# Minibinder mutations against a Fat 4 cadherin domain

Target, a cadherin domain of human protocadherin Fat 4: FLSPKLTYIPENTPIDTVVFKAQATDPDSGPNSYIEYTLLNPLGNKFSIGTIDGEVRLTGELDREEVSNYTLTVVATDKGQPSLSSSTEVVVMVLDINDNNPIF

Starting binder, 78 residues: SPKITISNVGFYYAMKAMIQQAKKKVKNRKDREILEKLEKALEEFKKNVADSDDDEAREKAMKEIMKIFKEILKRAKG

A model of the two together, with the target as the first chain:
């Protein structure tokens, strides 16, 4: 069993905060090792990823009352010949900063 | 095939920003000192715990930081 990676942000995290960073390497890369990052489903533009730097940023407002976590799939593509891809899932957990349930 | 690793930086960046803002607003000297200690605890979390494979240790550290910060916010609102 592989569990998805968990990461956490408070519910009032500011827009443009880096939520997590993906870093991919390919030990069998040719002379033009070049990796691009994408998100398969950016969830209505709530998240974005830097194509080159792999930084996933919050780009839409969080609504913890309706959604307490988000699942993102990061794809890293080595643009060599042949082009090869890998993916991983990251679950972004939204932490409650302002109510009576202090821990989660 | 590419090998992907994930760095968990969002809690650190968000909490650092919120602690800095609280330091500007909170006037009680003991709470300001607690905020300074909390900032140091957050730096230690980033160094040692944030990217560890020990999910329980990571969650426990985040819960403790959040608990202390919420208590300060509650007092500042009174």
């Amino acid at each position: 069993f592989l569990s998805p990676k968990l990461t956490y942000i408070p519910e009032n995290t500011p827009i443009d905060t880096v939520v997590f960073k993906a870093q991919a390497t390919d030990p069998d890369s040719g002379p033009n090792s070049y990796i691009e990052y994408t998100l398969l489903n950016p969830l209505g533009n709530k998240f974005s990823i830097g194509t080159i730097d792999g930084e996933v940023r919050l780009t839409g407002e969080l609504d913890r009352e309706e959604v307490s976590n988000y699942t993102l799939t990061v794809v890293a593509t080595d643009k060599g010949q042949p082009s090869l891809s890998s993916s991983t899932e990251v679950v972004v957990m939204v932490l409650d900063i302002n109510d009576n349930n202090p821990i989660f | 095939s590419p090998k992907i690793t994930i760095s968990n930086v969002g809690f650190y960046y968000a909490m650092k920003a919120m602690i800095q803002q609280a330091k500007k607003k909170v006037k009680n000297r003991k709470d300001r000192e607690i905020l300074e200690k909390l900032e140091k605890a957050l730096e230690e979390f980033k160094k040692n715990v944030a990217d560890s494979d020990d999910d329980e240790a990571r969650e426990k550290a985040m819960k403790e930081i959040m608990k202390i910060f919420k208590e300060i916010l509650k007092r500042a609102k009174g």

All structures and binding effects described here are computed predictions, not experimental results.

## I4→E and K63→L

The I4→E, K63→L mutant was strongly disfavored by the calculation. In the binder's first strand, I4 had rested against target A76, S86, S87 and T88. Glutamate reached A24, kept A76 and hydrogen-bonded to T88 and the A76 backbone, but those bonds probably did not repay the cost of partly burying a charge. Binder position 63, in helix 3, made no lasting contact either way. The starting binder remained the working design.

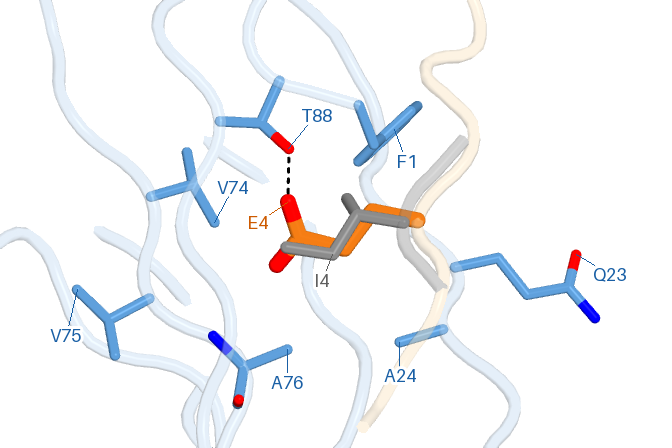
I4→E, with the old side chain in gray, the new one in orange and target residues, including A24, A76 and T88, in blue. Each close-up shows one of several predicted models, with close polar atoms joined by dashes; a bond that most other predictions lack is treated as absent in the text.

## A14→G and M18→L

With A14→G and M18→L in helix 1, the binder was more likely to bind, by the model. A14 had lain against target P10 and T13, which glycine only grazed. L18 kept methionine's contact with target P10 and added N12 and I97, while binder A17 met target P14. Removing a methyl group may have let the helix settle where leucine fitted well, though neither mutation was tested alone. This mutant became the working design.

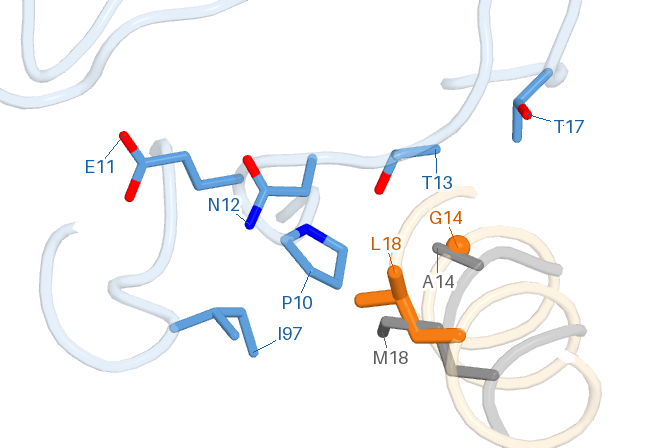
M18→L and A14→G beside target P10, N12, T13 and I97.

## P2→H and I6→R

Combining P2→H with I6→R was predicted to destabilize the complex. Binder P2 had nestled against target I35, A76 and L84 through S86, and histidine held none of these. Binder I6 had filled a largely nonpolar site formed by target K5, F20, A22, T88 and V90. Arginine, presumably too long and charged for it, only hydrogen-bonded to the target's L6 backbone. Both mutations were dropped.

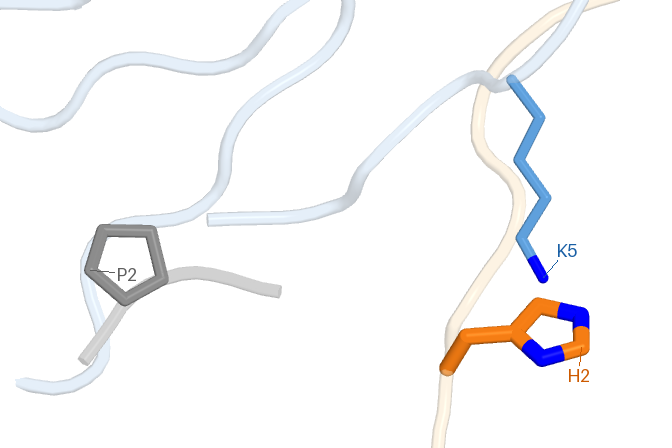
P2→H near target K5, with the old binder laid onto the new pose.

## Y13→F and L18→F

The calculation heavily disfavored Y13→F with L18→F, and the pair was discarded. In helix 1, F13 lost tyrosine's contact with target V18, and F18 left target P10, N12 and I97 for I103. The binder shifted, and its I6 slipped off target A22 and T88. An aromatic ring may be too bulky for the space leucine occupied.

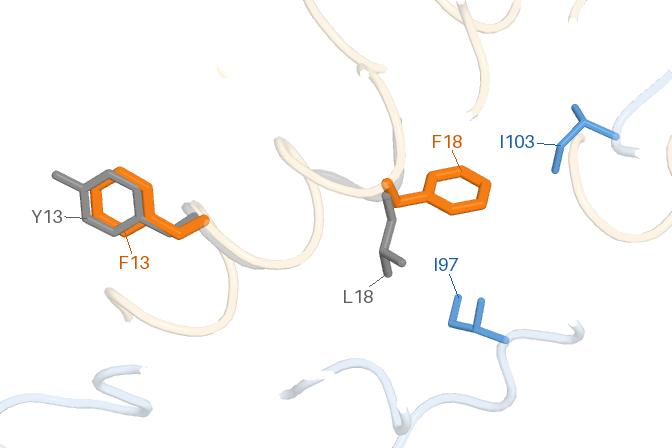
L18→F and Y13→F with target I97 and I103, the old binder laid onto the new pose.

## L18→F and F69→H

The mutant carrying L18→F and F69→H was much less likely to bind, by the model, and was not kept. F18 again moved to target I103, and binder M15 and A17 lost target P10 and P14. In helix 3, H69 still touched target I97, though with a more polar ring. The repeated displacement suggested that phenylalanine fitted poorly at 18.

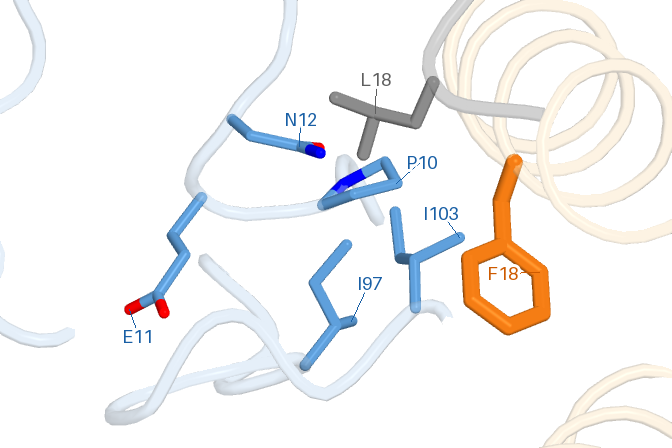
L18→F among target P10, N12, I97 and I103.

## I6→N and K25→Y

Together, I6→N and K25→Y were computed to be highly unfavorable. Small, polar asparagine vacated the site around target F20 and V90, and the backbone pairing of binder S7 with target K21 was lost. In helix 1, Y25 gave up lysine's contact with target F104. Isoleucine had probably helped hold the strand in place, and the working design stayed unchanged.

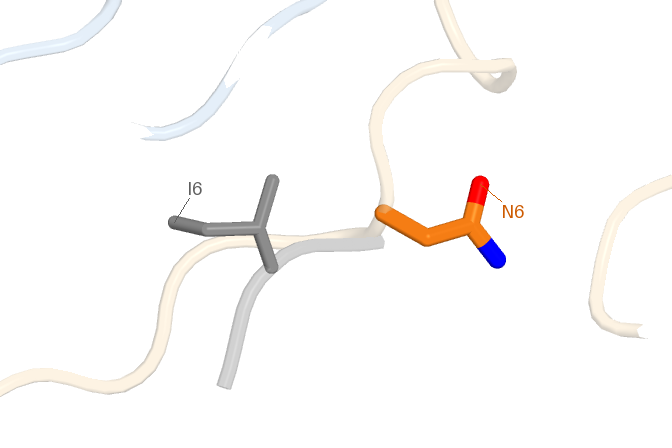
I6→N, with the old binder laid onto the new pose and no target residue close enough to be drawn.

## S1→D and F69→V

S1→D plus F69→V was disfavored by the calculation and set aside. The binder's first residue only brushed the target around T25 and L84 through S86, whether serine or aspartate. In helix 3, valine scarcely reached target I97, which F69 had covered. That lost nonpolar packing was a plausible cause, although an acid near target D26 and D28 may also have hurt.

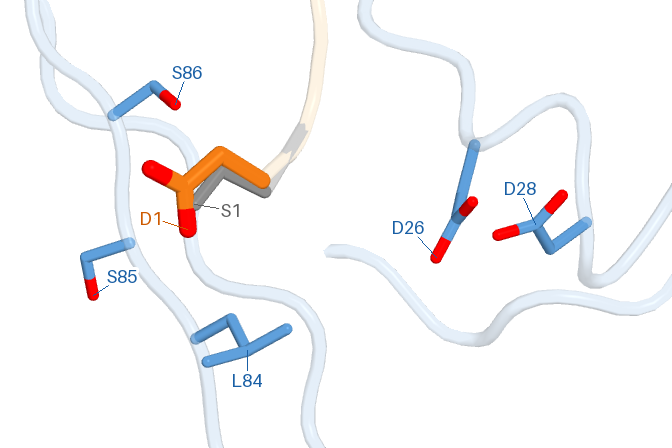
S1→D near target D26, D28, L84, S85 and S86.

## N8→Y and G10→V

Introducing N8→Y and G10→V was predicted to destabilize the complex, so neither was retained. At the end of the binder's strand, Y8 touched target T7 without asparagine's hydrogen bond. At the start of helix 1, V10 pressed against target V18 and V19 but lost glycine's backbone bond to V19. The pose shifted, and binder F11 lost its backbone bond to target Y8. This turn seemed to have little room for added bulk.

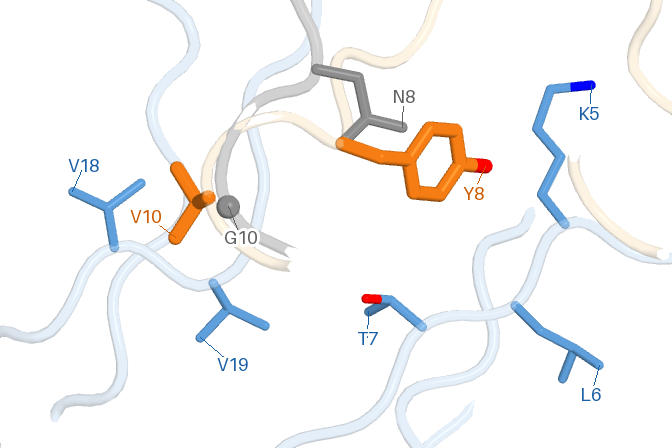
G10→V and N8→Y beside target T7, V18 and V19, with the old binder laid onto the new pose.

## F11→I and L73→Y

The model made the F11→I, L73→Y mutant far less likely to bind. In helix 1, I11 kept the backbone bond to target Y8 and touched Y8 and P10, but lacked phenylalanine's reach to L95. In helix 3, Y73 abandoned leucine's contacts with target P102 and F104. Either loss of hydrophobic packing could have mattered, and both mutations were rejected.

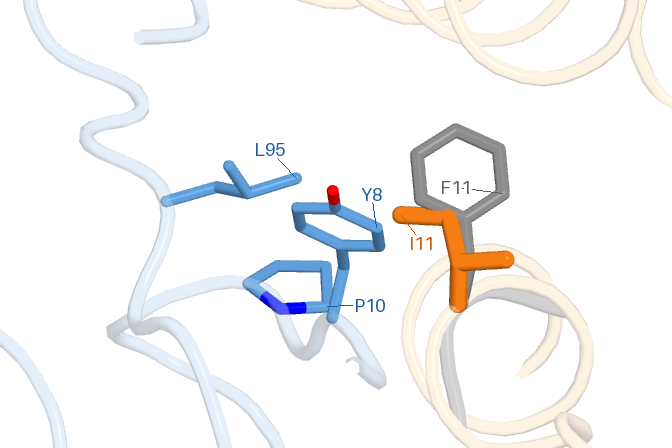
F11→I beside target Y8, P10 and L95.

## I6→Y and L73→F

Pairing I6→Y with L73→F was computed to be unfavorable. Binder Y6 kept target K5 and F20 and hydrogen-bonded to the L6 backbone, but lost A22, T88 and V90. Binder F73 traded target P102 and F104 for I97. The site at 6 appeared to suit a compact, branched shape better than a ring, and the working design kept its original residues.

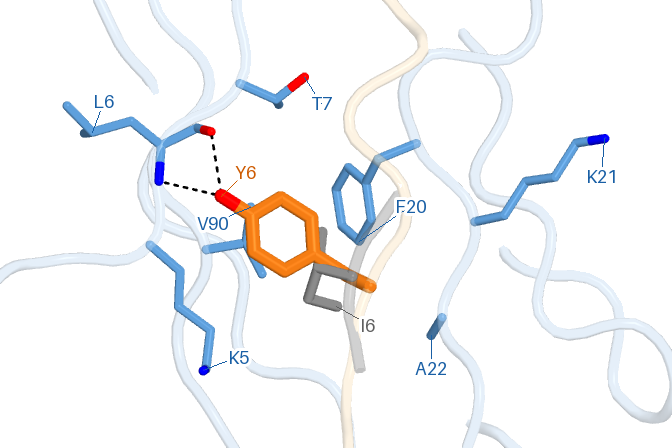
I6→Y among target K5, L6, F20, A22 and V90.

## K3→F and L18→P

The calculation disfavored K3→F combined with L18→P, and neither went forward. The binder's strand kept its backbone bond to target T25 with either residue at 3. P18 lost target P10 and I97 and hardly met N12, while binder A17 lost target P14. Proline lacks the amide hydrogen that a helix needs, so it may also have distorted helix 1.

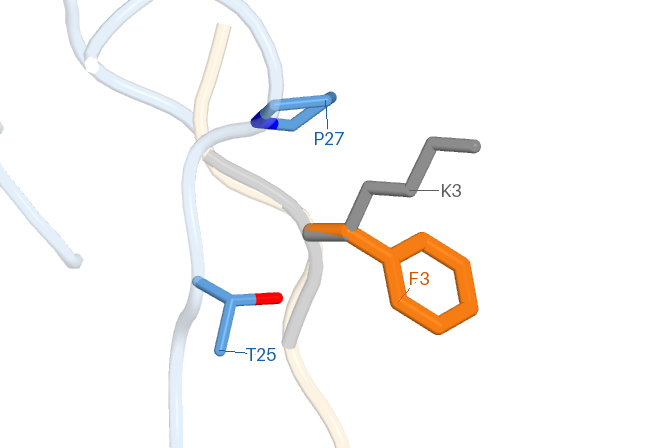
K3→F beside target T25 and P27.

## S7→V and L18→V

S7→V with L18→V left the predicted likelihood of binding about the same. Binder V7 preserved the backbone pairing with target K21 and added contact with Q23. The shorter binder V18 kept target N12 but lost P10 and I97. A gain on the strand may have offset a loss on the helix. The mutant was not adopted.

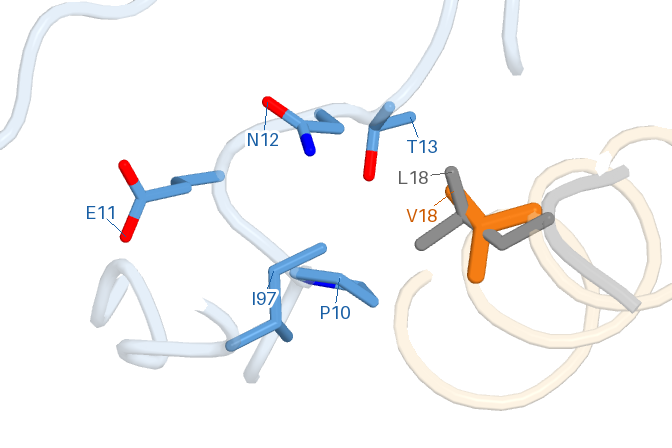
L18→V near target P10, N12 and I97.

## L18→V and K70→R

When L18→V was joined by K70→R, the complex was predicted to be less stable. Valine again held only target N12. In helix 3, R70 lay against target I97 and gave up lysine's hydrogen bond to the D96 backbone. This time nothing evident made up for the shorter side chain at 18, and the working design retained L18 and K70.

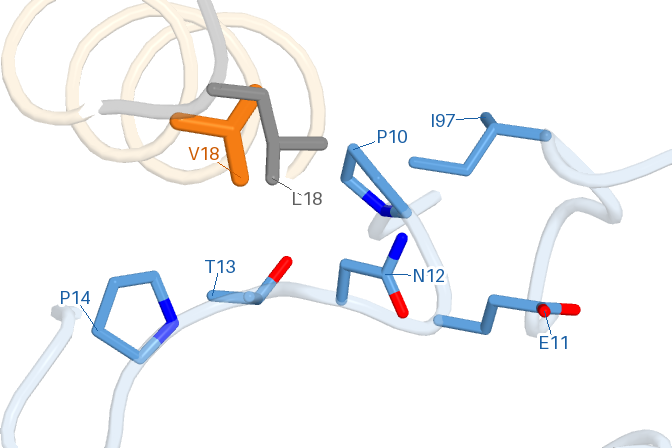
L18→V beside target P10, N12, P14 and I97.

## S7→I and M62→I

The S7→I, M62→I mutant was favored by the calculation. Binder I7 kept the pairing with target K21 and added packing against Q23, and its β-branched side chain is well suited to a strand. In helix 3, I62 kept methionine's contact with target Y8 and also reached L95. Binder V9 gained a backbone bond to target V19, and binder F11 packed against target Y8. Either mutation could have contributed, and both joined the working design.

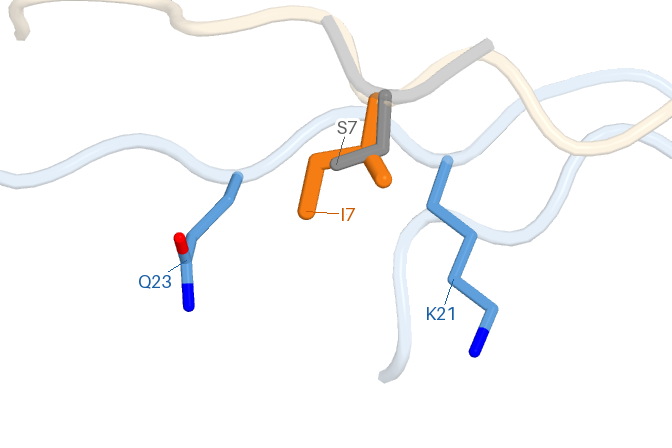
S7→I beside target K21 and Q23.

## P2→I and V9→W

With P2→I and V9→W, binding became less likely, by the model. Binder I2 spread onto target D26, T77 and D78 but lost proline's backbone bond to S86. In the loop after the strand, W9 gave up valine's packing on target V18 and F20 and its backbone bond to V19, probably because the ring was too large. The pair was left behind.

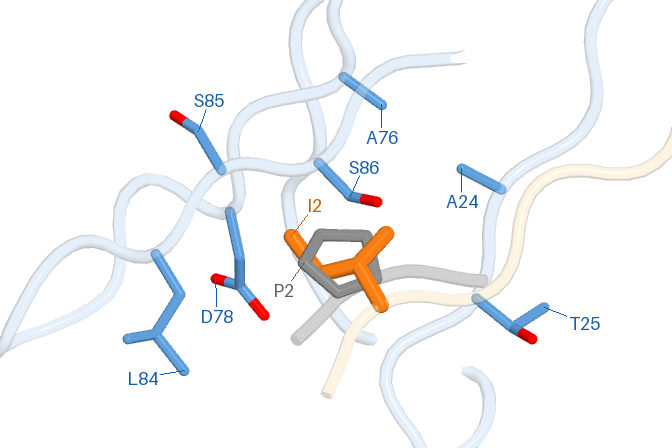
P2→I among target A76, D78, L84, S85 and S86.

## Y13→W and K77→L

Y13→W and K77→L together were computed to be roughly neutral. In helix 1, W13 only skimmed target T17 and V18, where tyrosine had packed on V18. At the end of helix 3, L77 contacted target I103 in place of N100. These contacts seemed peripheral, and the working design was left as it was.

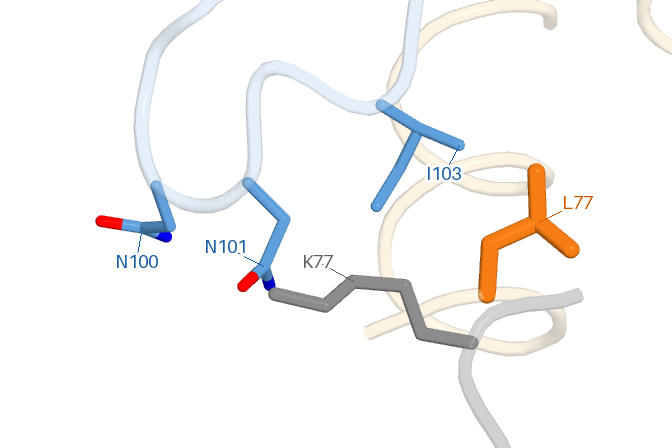
K77→L near target N100, N101 and I103.

## K3→D and A17→R

The calculation neither favored nor disfavored K3→D with A17→R. Binder D3 kept the backbone bond to target T25 and touched P27, consistent with a position that works mainly through its backbone. In helix 1, R17 stayed against target P14 and added a hydrogen bond to T17. The extra contacts brought no clear predicted benefit, and neither mutation was kept.

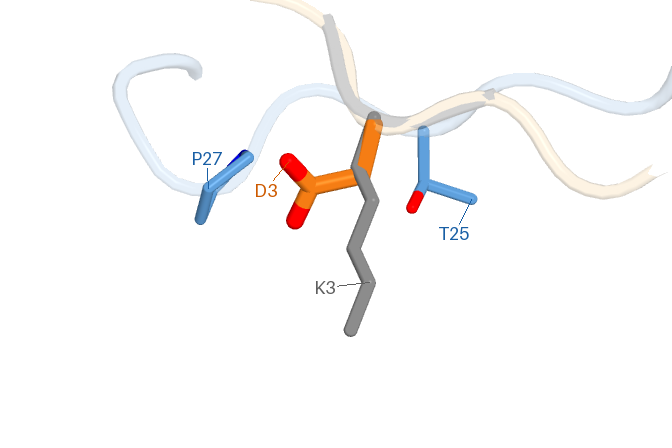
K3→D beside target T25 and P27.

## I7→E and K77→T

Predicted stability was essentially unchanged by I7→E and K77→T. Binder E7 held the backbone pairing with target K21, and its side chain moved from Q23 to K21. Binder T77 exchanged target N100 for F104. Position 7 apparently tolerated a charge, which cautioned against crediting isoleucine there for the earlier gain. The working design kept I7 and K77.

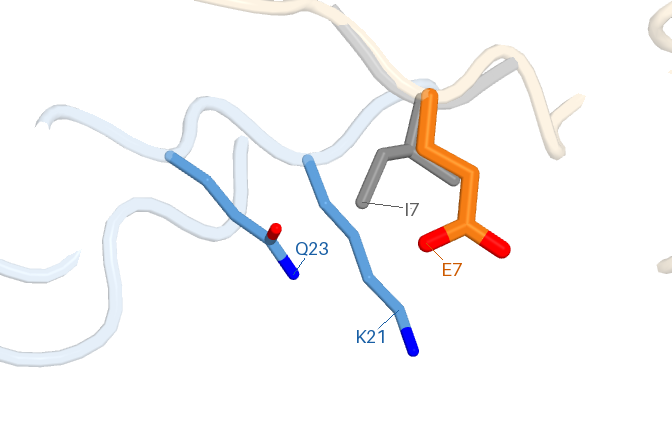
I7→E beside target K21 and Q23.

## G14→A and R58→L

Restoring alanine with G14→A, alongside R58→L, was predicted to destabilize the complex greatly. Binder A14 pressed on target T13, binder L18 lost target I97, and binder V9 lost its contact with target V18 and its backbone bond to V19. In helix 3, L58 packed on target Y8, which arginine had only brushed. The methyl group may have pushed helix 1 away, but the original design had accommodated alanine, and R58→L could also have been responsible. Neither was kept.

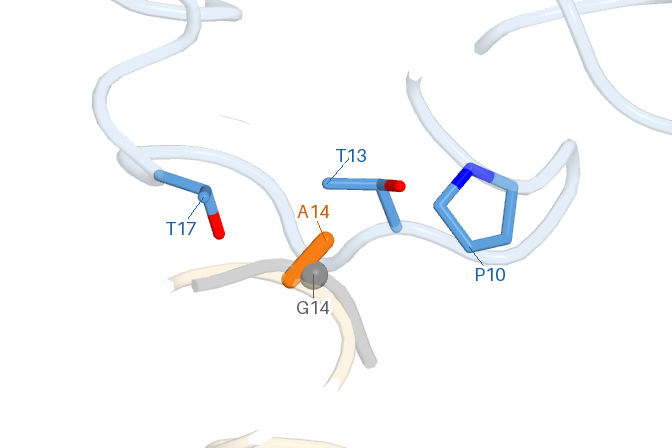
G14→A beside target P10, T13 and T17.

## Final design

The best design carried S7→I, A14→G, M18→L and M62→I. It was much more likely to bind than the starting binder, by the model, and its interface was predicted with confidence.

Final sequence: SPKITIINVGFYYGMKALIQQAKKKVKNRKDREILEKLEKALEEFKKNVADSDDDEAREKAIKEIMKIFKEILKRAKG

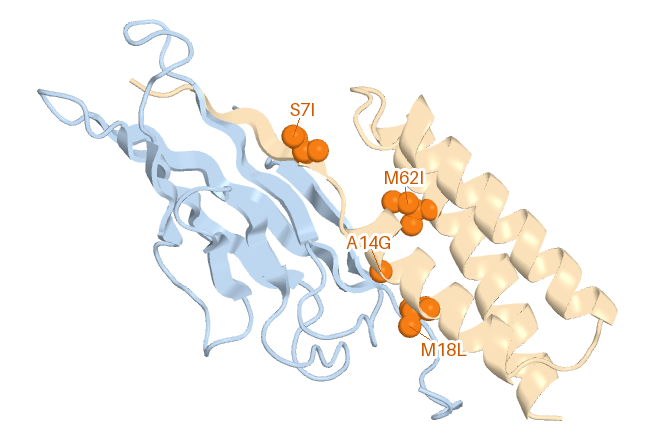
The final complex, with the target in pale blue, the binder in pale orange and side chains that differ from the start as orange spheres.

## What the predictions favor

Because mutations came in pairs, these preferences are inferences. The predictions favored a binder strand whose residues 3, 5 and 7 paired through the backbone with target T25, Q23 and K21. Side chains at 3 and 7 could vary, whereas 4 and 6 suited isoleucine, against target A76 and T88 and against F20 and V90, respectively. Proline at binder position 2 held the strand's tip by target S86. The turn suited N8, V9 and G10, next to target T7 and V18 through F20.

On helix 1, the model preferred F11 reaching target L95, glycine at 14 near target T13, and leucine at 18 spanning target P10, N12 and I97. On helix 3, it favored nonpolar I62, M66 and F69 over target Y8, L95 and I97, with leucine at 73 and K70 forming a salt bridge to target D96. Binder positions 17 and 77 appeared permissive.

The calculations argued against a charge at binder position 4, polar or aromatic residues at 6, added bulk at 8 through 10, and phenylalanine or proline at 18. New hydrogen bonds did not appear to make up for lost nonpolar packing.